# Pairing a Nanobody with a Mixed Acidic and Greasy Surface: Single and Combined Mutations

## The chemical problem

The target is a Tat pathway signal sequence domain protein from Stappiaceae, and the binder is a nanobody, a single antibody domain that reaches its target mainly through three loops, CDR1 to CDR3. Everything below is computational: the structures are models, and the outcomes are predictions from a model's interface score, not measurements.

Target sequence: MRFSQIAAAYATALLMAGTAPAQSQQETPHISLELNKLEASGTACRLSFVMENRSSQDIDAASYEIVVFGKNDVINQMSVFDFGVLPQDKTIVRQFELSNLTCEGTGKLLINGPAGCSTEFVSGHCTTPLSLQSQTSVSLIQ

Starting nanobody sequence: DVQLQASGGGSVQAGGSLRLSCVASQNIPINGTTGWYRQVPGSQRERVALIWEDYTKYAGSVEGRFTISRDNAKNSIYLQMNNLKPEDSAVYYCRAINGRVYWGQGTQVTVSS

Predicted complex (target, then binder):
């Protein structure tokens, strides 16, 4: 994996060393999805997501049904968020706007499941696990 | 009652061409992932082609013969199908994602030997 300038230094010693990169078993292939930022947009709230495909394959369509809760866990809306194509080992930023809900009125977001997934069309992204994070006061859960 | 209107199917001899069209009605932008799927009776619906921004992807069985395109000004998605084979016979459905998942009603393609 990944060895920029450190790899150059190890190349100098490589003739000596046993060479196998000492990398821990890293993780199951997954998609990292982070709610990175909320920005007020009039009476709406713009959400910025940072996604990284850490699976072993390109993801053709990364779409999820997302339930948006307001305060006190009251469902405000449910929508399909289309994050689009997610190439292997790429980081992509996607923005979505919640109409009719301010950022201050937003409680949490639930990833309710893959959207439009049928057994024959989106096998990669339908089964690829998500690792969720939020850098905001709004939780991102599944 | 927002709809995708699929059209352009029909009967054609093997080796022929058809062009399918899918017009999204009203004010639904087609700027999300869109595509064409097909279904043979008794089978599950399968992806034929998808387009997202400048990215396209095709089923292996149609690669090089089919071309998906999008015209945002006409709010339309197209599937150009060349060198058609009997195995391409199916009902073809367009699909769009924009806050919801939308399906067209389907258009029949029949390719005779």
């Amino acid at each position: 994996m990944r060895f920029s300038q450190i790899a150059a230094a190890y190349a100098t010693a490589l003739l000596m060393a046993g060479t196998a990169p000492a990398q821990s078993q890293q993780e199951t292939p997954h998609i990292s999805l982070e709610l990175n930022k909320l920005e007020a947009s009039g009476t709406a709230c713009r959400l910025s997501f940072v996604m990284e495909n850490r699976s072993s394959q390109d993801i053709d369509a990364a779409s999820y049904e997302i339930v948006v809760f307001g305060k006190n866990d009251v469902i405000n809306q449910m929508s399909v968020f289309d994050f689009g194509v997610l190439p292997q080992d790429k980081t992509i930023v996607r923005q979505f706007e919640l109409s009719n809900l301010t950022c201050e009125g937003t409680g949490k977001l639930l990833i309710n499941g893959p959207a439009g997934c049928s057994t024959e069309f989106v096998s990669g992204h339908c089964t690829t696990p998500l690792s969720l994070q939020s850098q905001t006061s709004v939780s991102l859960i599944q | 009652d927002v709809q995708l209107q699929a059209s352009g199917g029909g009967s054609v001899q093997a080796g022929g061409s058809l062009r399918l069209s899918c017009v999204a009605s009203q004010n639904i932008p087609i700027n999300g992932t869109t595509g064409w799927y097909r279904q043979v009776p008794g089978s599950q619906r399968e992806r034929v082609a998808l387009i997202w921004e400048d990215y396209t992807k095709y089923a292996g069985s149609v690669e090089g013969r089919f071309t998906i395109s999008r015209d945002n000004a006409k709010n339309s998605i197209y599937l150009q199908m060349n060198n058609l084979k009997p195995e391409d016979s199916a009902v073809y459905y367009c699909r769009a994602i924009n806050g919801r998942v939308y399906w067209g009603q389907g258009t029949q393609v029949t390719v005779s030997s």

Residues are numbered sequentially along each chain as shown, not by an antibody scheme.

The target site mixes three kinds of chemistry. Acidic residues D58, D60 and D82 invite positive charge or hydrogen bonds. Nonpolar residues V80, F83, V85, F121 and V122 offer surfaces that prefer to be covered by other nonpolar groups. Among them sits a basic residue, R94, which can attract acids, repel bases, or lie against a flat ring. A binder has to satisfy all three within a small area.

The starting nanobody meets this site with all three CDRs and part of its framework. In CDR1, T33 hydrogen-bonds to target D82. In CDR2, L50 and K57 address D60, while W52, E53 and Y55 lie near V85 and R94. In CDR3, R95, I97, G99 and V101 run along D82, S79, V80 and G116. Framework residues Y37 and R47 reach F121 and D60.

Each trial altered the best design so far, called the template. A mutation was kept only if the modelled interface improved. The reader may like to predict each result before reading on.

## Trial 1: G99K

The first mutation replaced the small CDR3 glycine G99 with lysine, a long, positively charged residue. In the starting design, the backbone of G99 hydrogen-bonded to target S79 and to the backbone of V80.

The mutation was predicted to be beneficial, and G99K entered the template. K99 kept the backbone pairing with V80 but lost the bond to S79. Elsewhere, the side chain of binder Q44 gained a hydrogen bond to the backbone of T119, and R45 gained a backbone pairing with E120. These framework gains may account for the improvement; the lysine's own contacts do not.

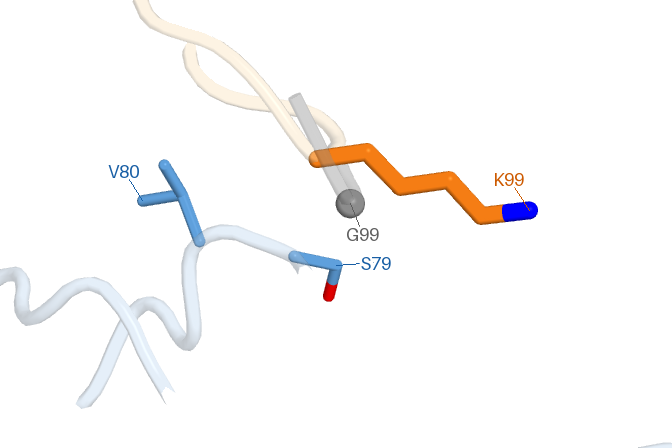
G99K in CDR3, with the old side chain in gray, the new one in orange and target residues S79 and V80 in blue. Dashes in these pictures mark polar contacts in a single prediction; the discussion ignores those that don't recur across predictions.

## Trial 2: R95L

Here CDR3 residue R95 became leucine, exchanging a long, charged side chain for a shorter, nonpolar one. In the template, R95 made only light contact with target A61, G116 and F121.

The modelled interface deteriorated, so R95 stayed. The model gave no reliable placement for L95, which leaves its contacts unknown. Loss of the positive charge is one possible reason.

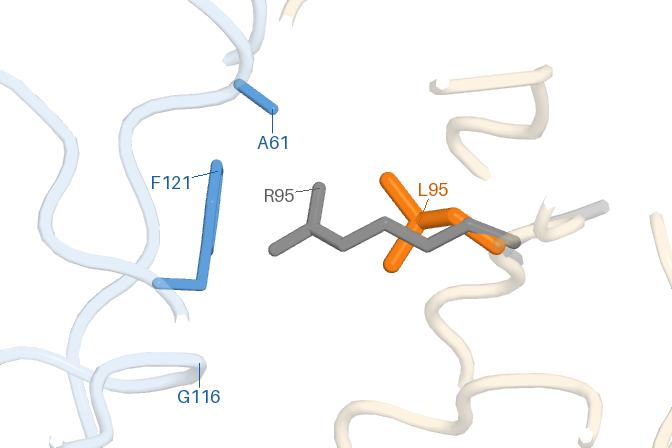
R95L in CDR3, shown with target residues A61, G116 and F121.

## Trial 3: W52Y, K57Y

Two CDR2 residues became tyrosine together. W52 had covered target G84, V85 and R94, while K57 had formed salt bridges with D58 and D60.

The pair came out far behind in the prediction, and the template was unchanged. Neither tyrosine could be placed with confidence. Tyrosine cannot replace lysine's positive charge beside two aspartates, which probably contributed, but the trial does not separate the two mutations.

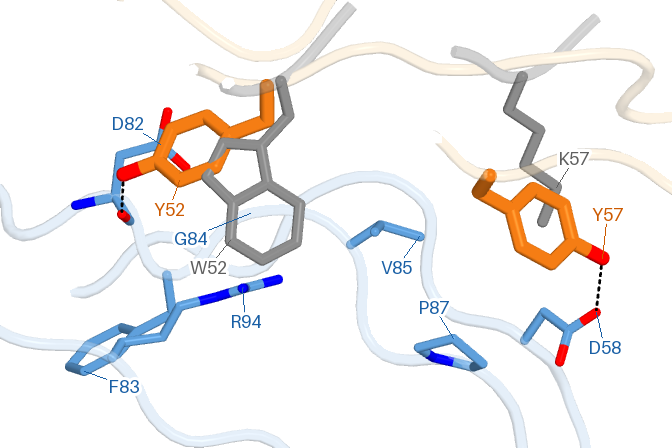
W52Y and K57Y in CDR2, shown with target residues including D58, V85 and R94.

## Trial 4: L50I, W52F

This trial made two conservative changes in CDR2. L50, which lay against target D60, became its isomer isoleucine. W52, which covered G84, V85 and R94, became phenylalanine, a smaller aromatic residue.

The double mutant came out ahead, and both mutations joined the template. I50 still rested on D60, and F52 still touched G84 and R94, though its contact with V85 was gone. Binder T33 also gained contact with A61. The smaller ring may have fitted the site more easily, but the gain belongs to the pair.

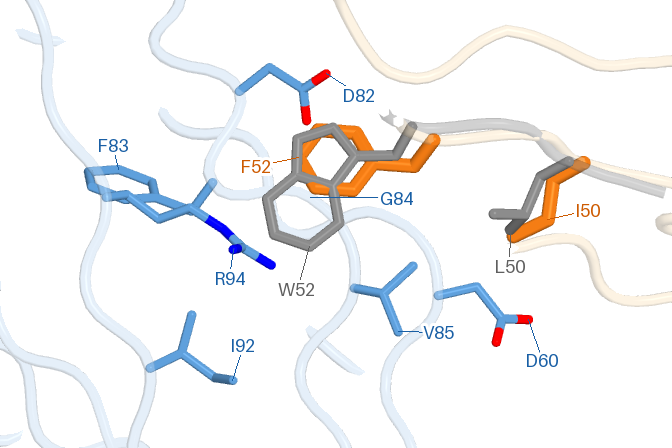
W52F and L50I in CDR2, shown with target residues including D60, G84, V85 and R94.

## Trial 5: G32T, Y55T, I97M

One residue in each CDR changed. G32 in CDR1 only grazed target D82, Y55 in CDR2 lay on V85, and I97 in CDR3 lay on D82. They became threonine, threonine and methionine.

The combination was predicted to be deleterious, and none of it was kept. M97 held D82 and added V80, while T32 touched D82 as lightly as the glycine had. T55, however, made no lasting contact, and V101 lost its hold on A115. A small, polar threonine is a poor cover for a valine, so Y55T is a plausible contributor, though not an isolated one.

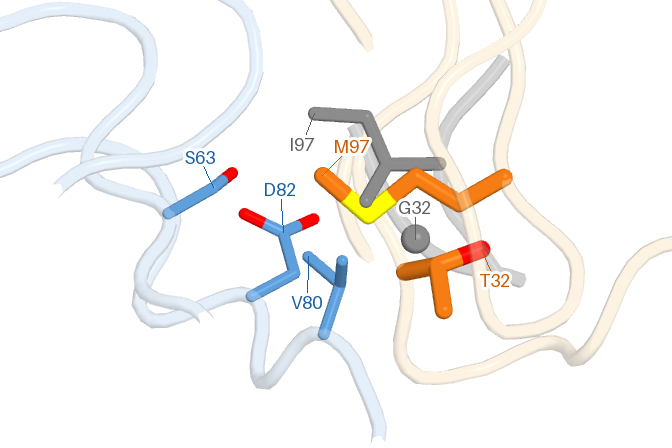
I97M and G32T, shown with target residues S63, V80 and D82.

## Trial 6: F52V

F52, now in the template, lay against target G84 and R94. This trial replaced it alone with valine, which is nonpolar but smaller and has no ring.

The modelled interface deteriorated, and F52 remained. V52 merely brushed V85, and binder T33 lost its contact with A61. Valine is probably too small to cover what phenylalanine covered.

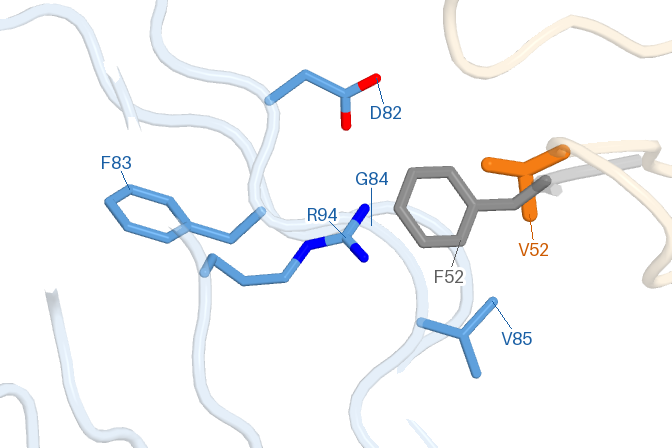
F52V in CDR2, shown with target residues D82, F83, G84, V85 and R94.

## Trial 7: I50L, F52W, V101S

Two of these mutations restored starting residues: I50, resting on target D60, went back to leucine, and F52, on G84 and R94, went back to tryptophan. The third changed CDR3 residue V101, which lay on A115 and G116, to serine.

The triple mutant came out behind, so the template stood. L50 and W52 kept the contacts of the residues they replaced. S101 only skimmed G116 and S118, Q44 lost its contacts with T119 and E120, and I97 lost D82. Serine's small, polar side chain may have weakened the nonpolar contact at 101, but the three effects cannot be separated.

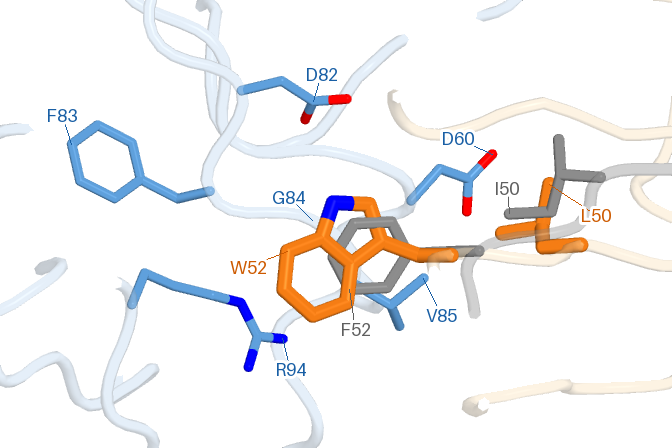
F52W and I50L in CDR2, shown with target residues including D60, G84 and R94.

## Trial 8: F52S, R100H, V101L

F52 became serine, R100 became histidine and V101 became leucine. F52 covered target G84 and R94, R100 made slight contact with V80, and V101 lay on A115 and G116.

The result was a large predicted loss, and nothing was carried forward. None of the three new side chains had a dependable position in the model. Serine gives up phenylalanine's size and nonpolar surface, a likely part of the problem, but the trial assigns no individual blame.

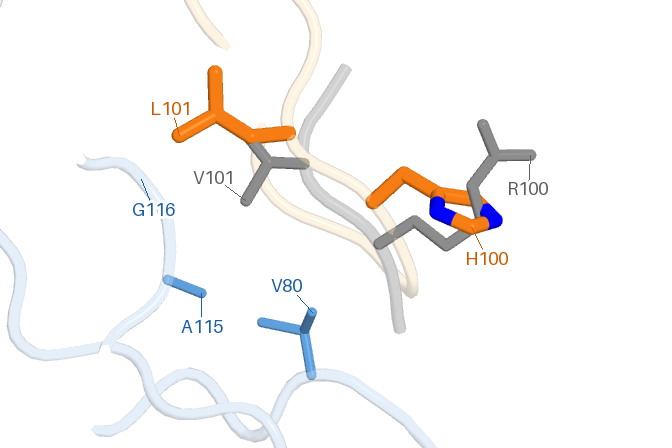
V101L and R100H in CDR3, shown with target residues V80, A115 and G116.

## Trial 9: F52R, K99G

F52, against target G84 and R94, became arginine, while K99 returned to the original glycine. K99 was contributing a backbone pairing with V80.

The pair was predicted to be neutral, and the template was not changed. R52 formed a salt bridge with D82 but also sat near R94, which has the same charge. G99 kept the pairing with V80, R45 gained contact with F121, and T33 lost A61. Attraction to D82 may have been offset by repulsion from R94.

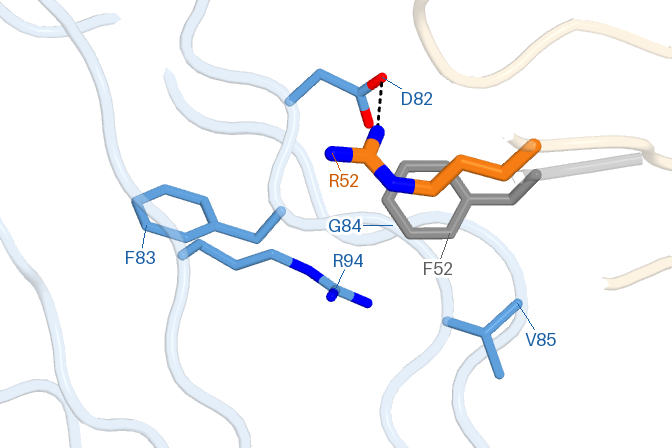
F52R in CDR2, shown with target residues D82, F83, G84, V85 and R94.

## Trial 10: R95K

R95, still in light contact with target A61, G116 and F121, was replaced by lysine, which keeps the positive charge.

This mutation was also predicted to be deleterious, and R95 was retained. K95 grazed the same three residues, so the listed contacts do not explain the loss. Positive charge alone, it seems, is not enough here.

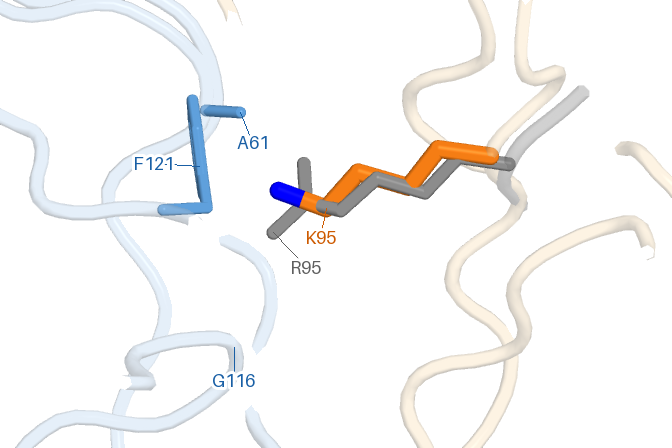
R95K in CDR3, shown with target residues A61, G116 and F121.

## Trial 11: R95F

The same arginine, with the same light contacts, was next changed to phenylalanine, trading charge for an aromatic ring.

The modelled interface deteriorated sharply, and R95 stayed in place. F95 had no trustworthy placement. The loss of charge may again have mattered, and the nearby target F121 did not make an aromatic residue acceptable.

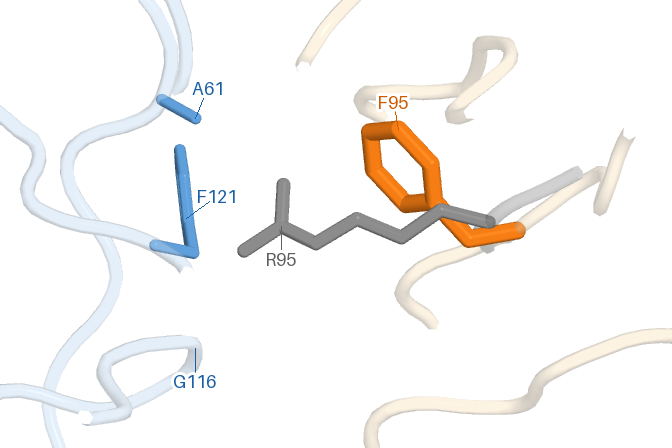
R95F in CDR3, shown with target residues A61, G116 and F121.

## Trial 12: P29S, E53R, K99G

P29 in CDR1 became serine, E53 in CDR2 became arginine, and K99 became glycine again. In the template, neither P29 nor E53 had a steady target contact, while K99 paired with V80 through its backbone.

The combination came out ahead, and all three mutations were carried forward. S29 still touched nothing, G99 preserved the V80 pairing, and R53 lay close to the like-charged R94. That last feature would normally be unfavorable, so the contacts do not explain the gain, nor can it be assigned to one mutation.

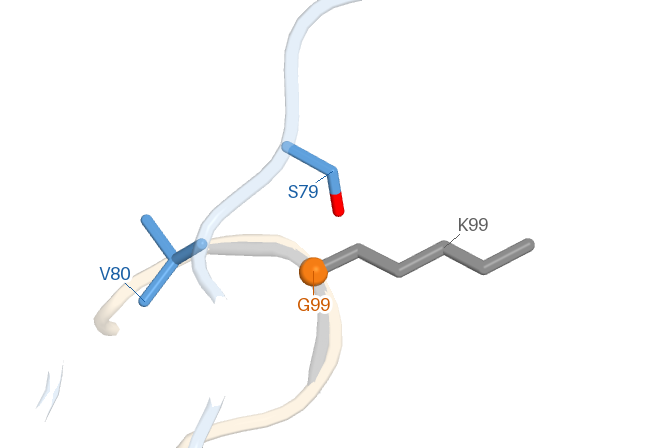
K99G in CDR3, shown with target residues S79 and V80.

## Trial 13: Y55L

Y55, which lay on target V85, was replaced by leucine, removing a ring and a polar hydroxyl group.

The mutation was predicted to be beneficial, and L55 joined the template. It kept the contact with V85, while F52 gained one with F83 and R47 lost its packing against D60. A fully nonpolar side chain probably suits V85 better than tyrosine does.

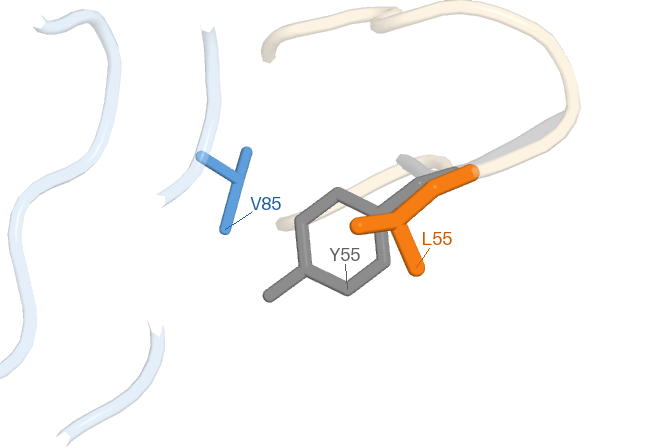
Y55L in CDR2, shown with target residue V85.

## Trial 14: F52H

F52 now touched target F83, G84, V85 and R94. Histidine, also aromatic but smaller and more polar, took its place.

The variant came out behind, so F52 was kept. H52 held G84 and R94 but lost F83 and V85, although R47 regained contact with D60. The more polar ring is probably less at home against nonpolar neighbors.

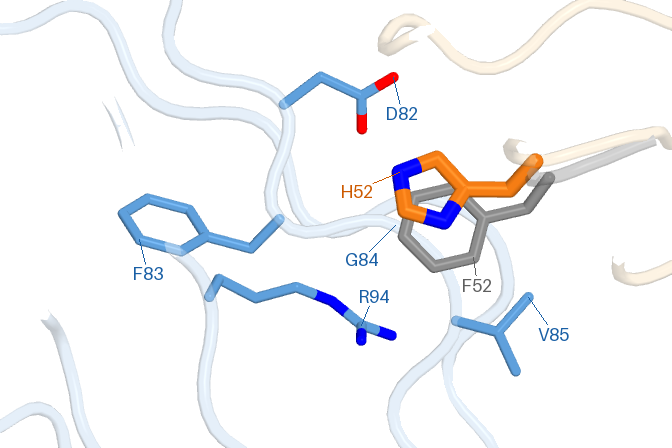
F52H in CDR2, shown with target residues D82, F83, G84, V85 and R94.

## Trial 15: F52R, V101A

Arginine returned at position 52, this time with V101 shortened to alanine. F52 covered F83, G84, V85 and R94 on the target; V101 covered A115 and G116.

The double mutant was predicted to be strongly deleterious, and the template stood. Neither new side chain was placed reliably. Both changes remove nonpolar surface, a reasonable but unseparated explanation.

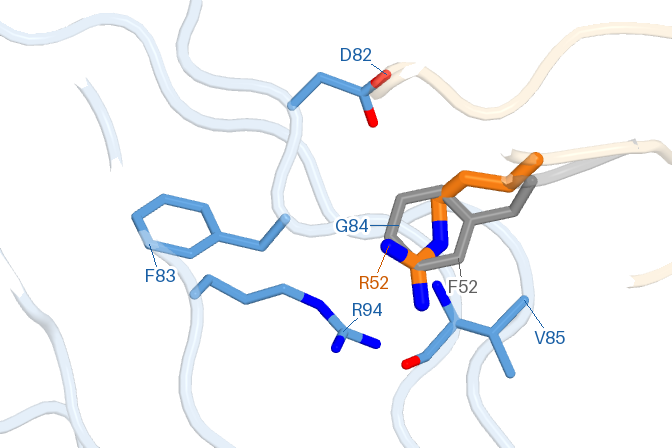
F52R laid onto the earlier design's pose, shown with target residues D82, F83, G84, V85 and R94.

## Trial 16: T33A, I97V

T33 in CDR1 became alanine and I97 in CDR3 became valine. T33 made two hydrogen bonds to target D82, one through its backbone, and I97 lay against the same aspartate.

The modelled interface deteriorated severely, and both original residues were kept. Neither replacement had a confident position. Alanine has no side-chain hydroxyl for hydrogen bonding, a likely factor, but I97V may have contributed.

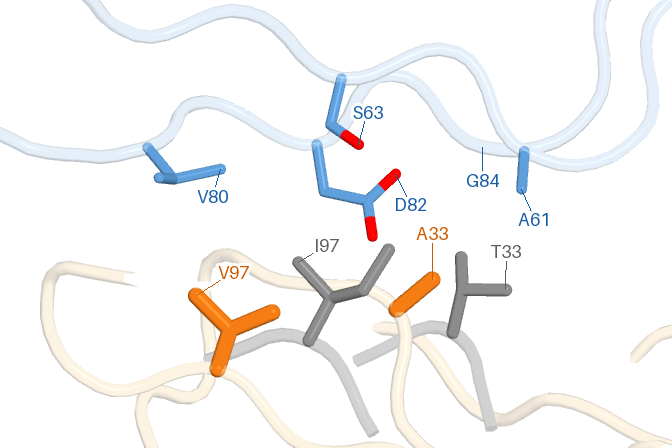
T33A and I97V, shown with target residues including A61, V80 and D82.

## Trial 17: L55M, G99S, V101F

L55, on target V85, became methionine; G99, paired with the V80 backbone, became serine; and V101, on A115 and G116, became phenylalanine.

The triple mutant fell far behind in the prediction, leaving the template as it was. S99 kept its pairing, and F101 even added V80 to its contacts. M55, however, lost V85 and only brushed R94. That loss may have contributed, but the larger residue at 101 cannot be excluded.

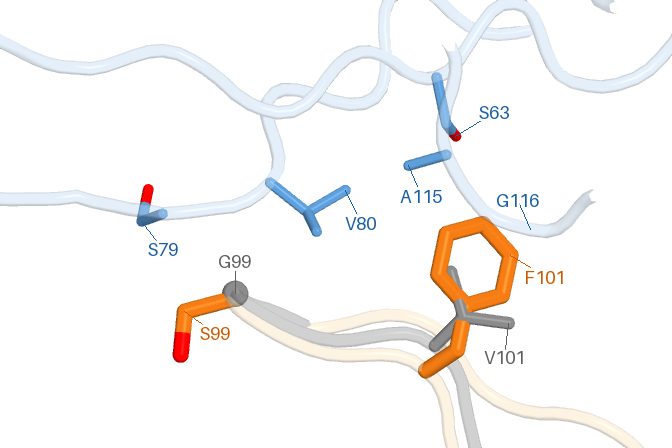
V101F and G99S in CDR3, shown with target residues S63, S79, V80, A115 and G116.

## Trial 18: F52L

F52, still covering target F83, G84, V85 and R94, was changed to leucine, which is nonpolar but not aromatic.

The single mutation was predicted to be highly deleterious, and F52 was retained. L52 made no lasting contact; R47 regained D60, and R53 was no longer close to R94. Nonpolar character without the aromatic ring appears insufficient.

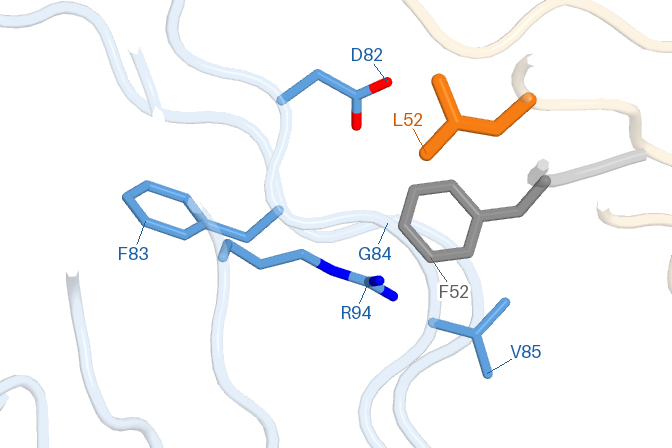
F52L in CDR2, shown with target residues D82, F83, G84, V85 and R94.

## The resulting design

The best design was the template set in trial 13. It carries P29S, L50I, W52F, E53R and Y55L, with glycine back at position 99, and its modelled interface is far better than that of the starting nanobody.

Final nanobody sequence: DVQLQASGGGSVQAGGSLRLSCVASQNISINGTTGWYRQVPGSQRERVAIIFRDLTKYAGSVEGRFTISRDNAKNSIYLQMNNLKPEDSAVYYCRAINGRVYWGQGTQVTVSS

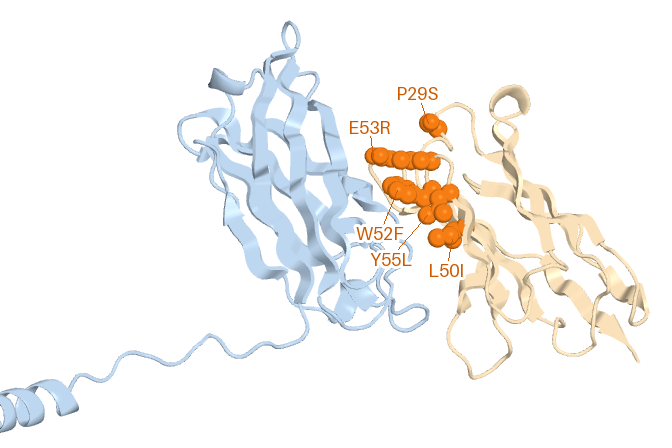
The whole final complex, with the target in pale blue, the binder in pale orange and the side chains that differ from the start as orange spheres.

## What this target wants from a binder

The predictions favor a nonpolar aromatic residue at binder position 52, facing F83, G84, V85 and R94. Valine, histidine and leucine each lost ground when tested alone against phenylalanine. Arginine was neutral in one pair and strongly unfavorable in another. Phenylalanine's advantage over tryptophan is less certain, because those exchanges always came with other mutations.

Position 55 favors leucine against V85, an isolated gain over tyrosine. Threonine and methionine lost that contact, but only in combinations. Position 95 favors arginine specifically: leucine, lysine and phenylalanine all fell behind on their own, for reasons the contacts leave partly open.

Around the aspartates, the safest course is to keep T33 near D82 and K57 near D58 and D60; their replacements were tested only in losing combinations. The same caution applies to I97 and V101, where moderate nonpolar residues were retained. At position 50, both leucine and isoleucine rested on D60, and no trial isolated their difference.

Position 99 tolerates change if its backbone pairing with V80 survives, though that pairing alone does not secure a good prediction. The benefit of P29S and E53R remains shared with K99G. Above all, the predictions advise against giving up nonpolar cover at position 52 or trading away R95, even where its contacts look slight.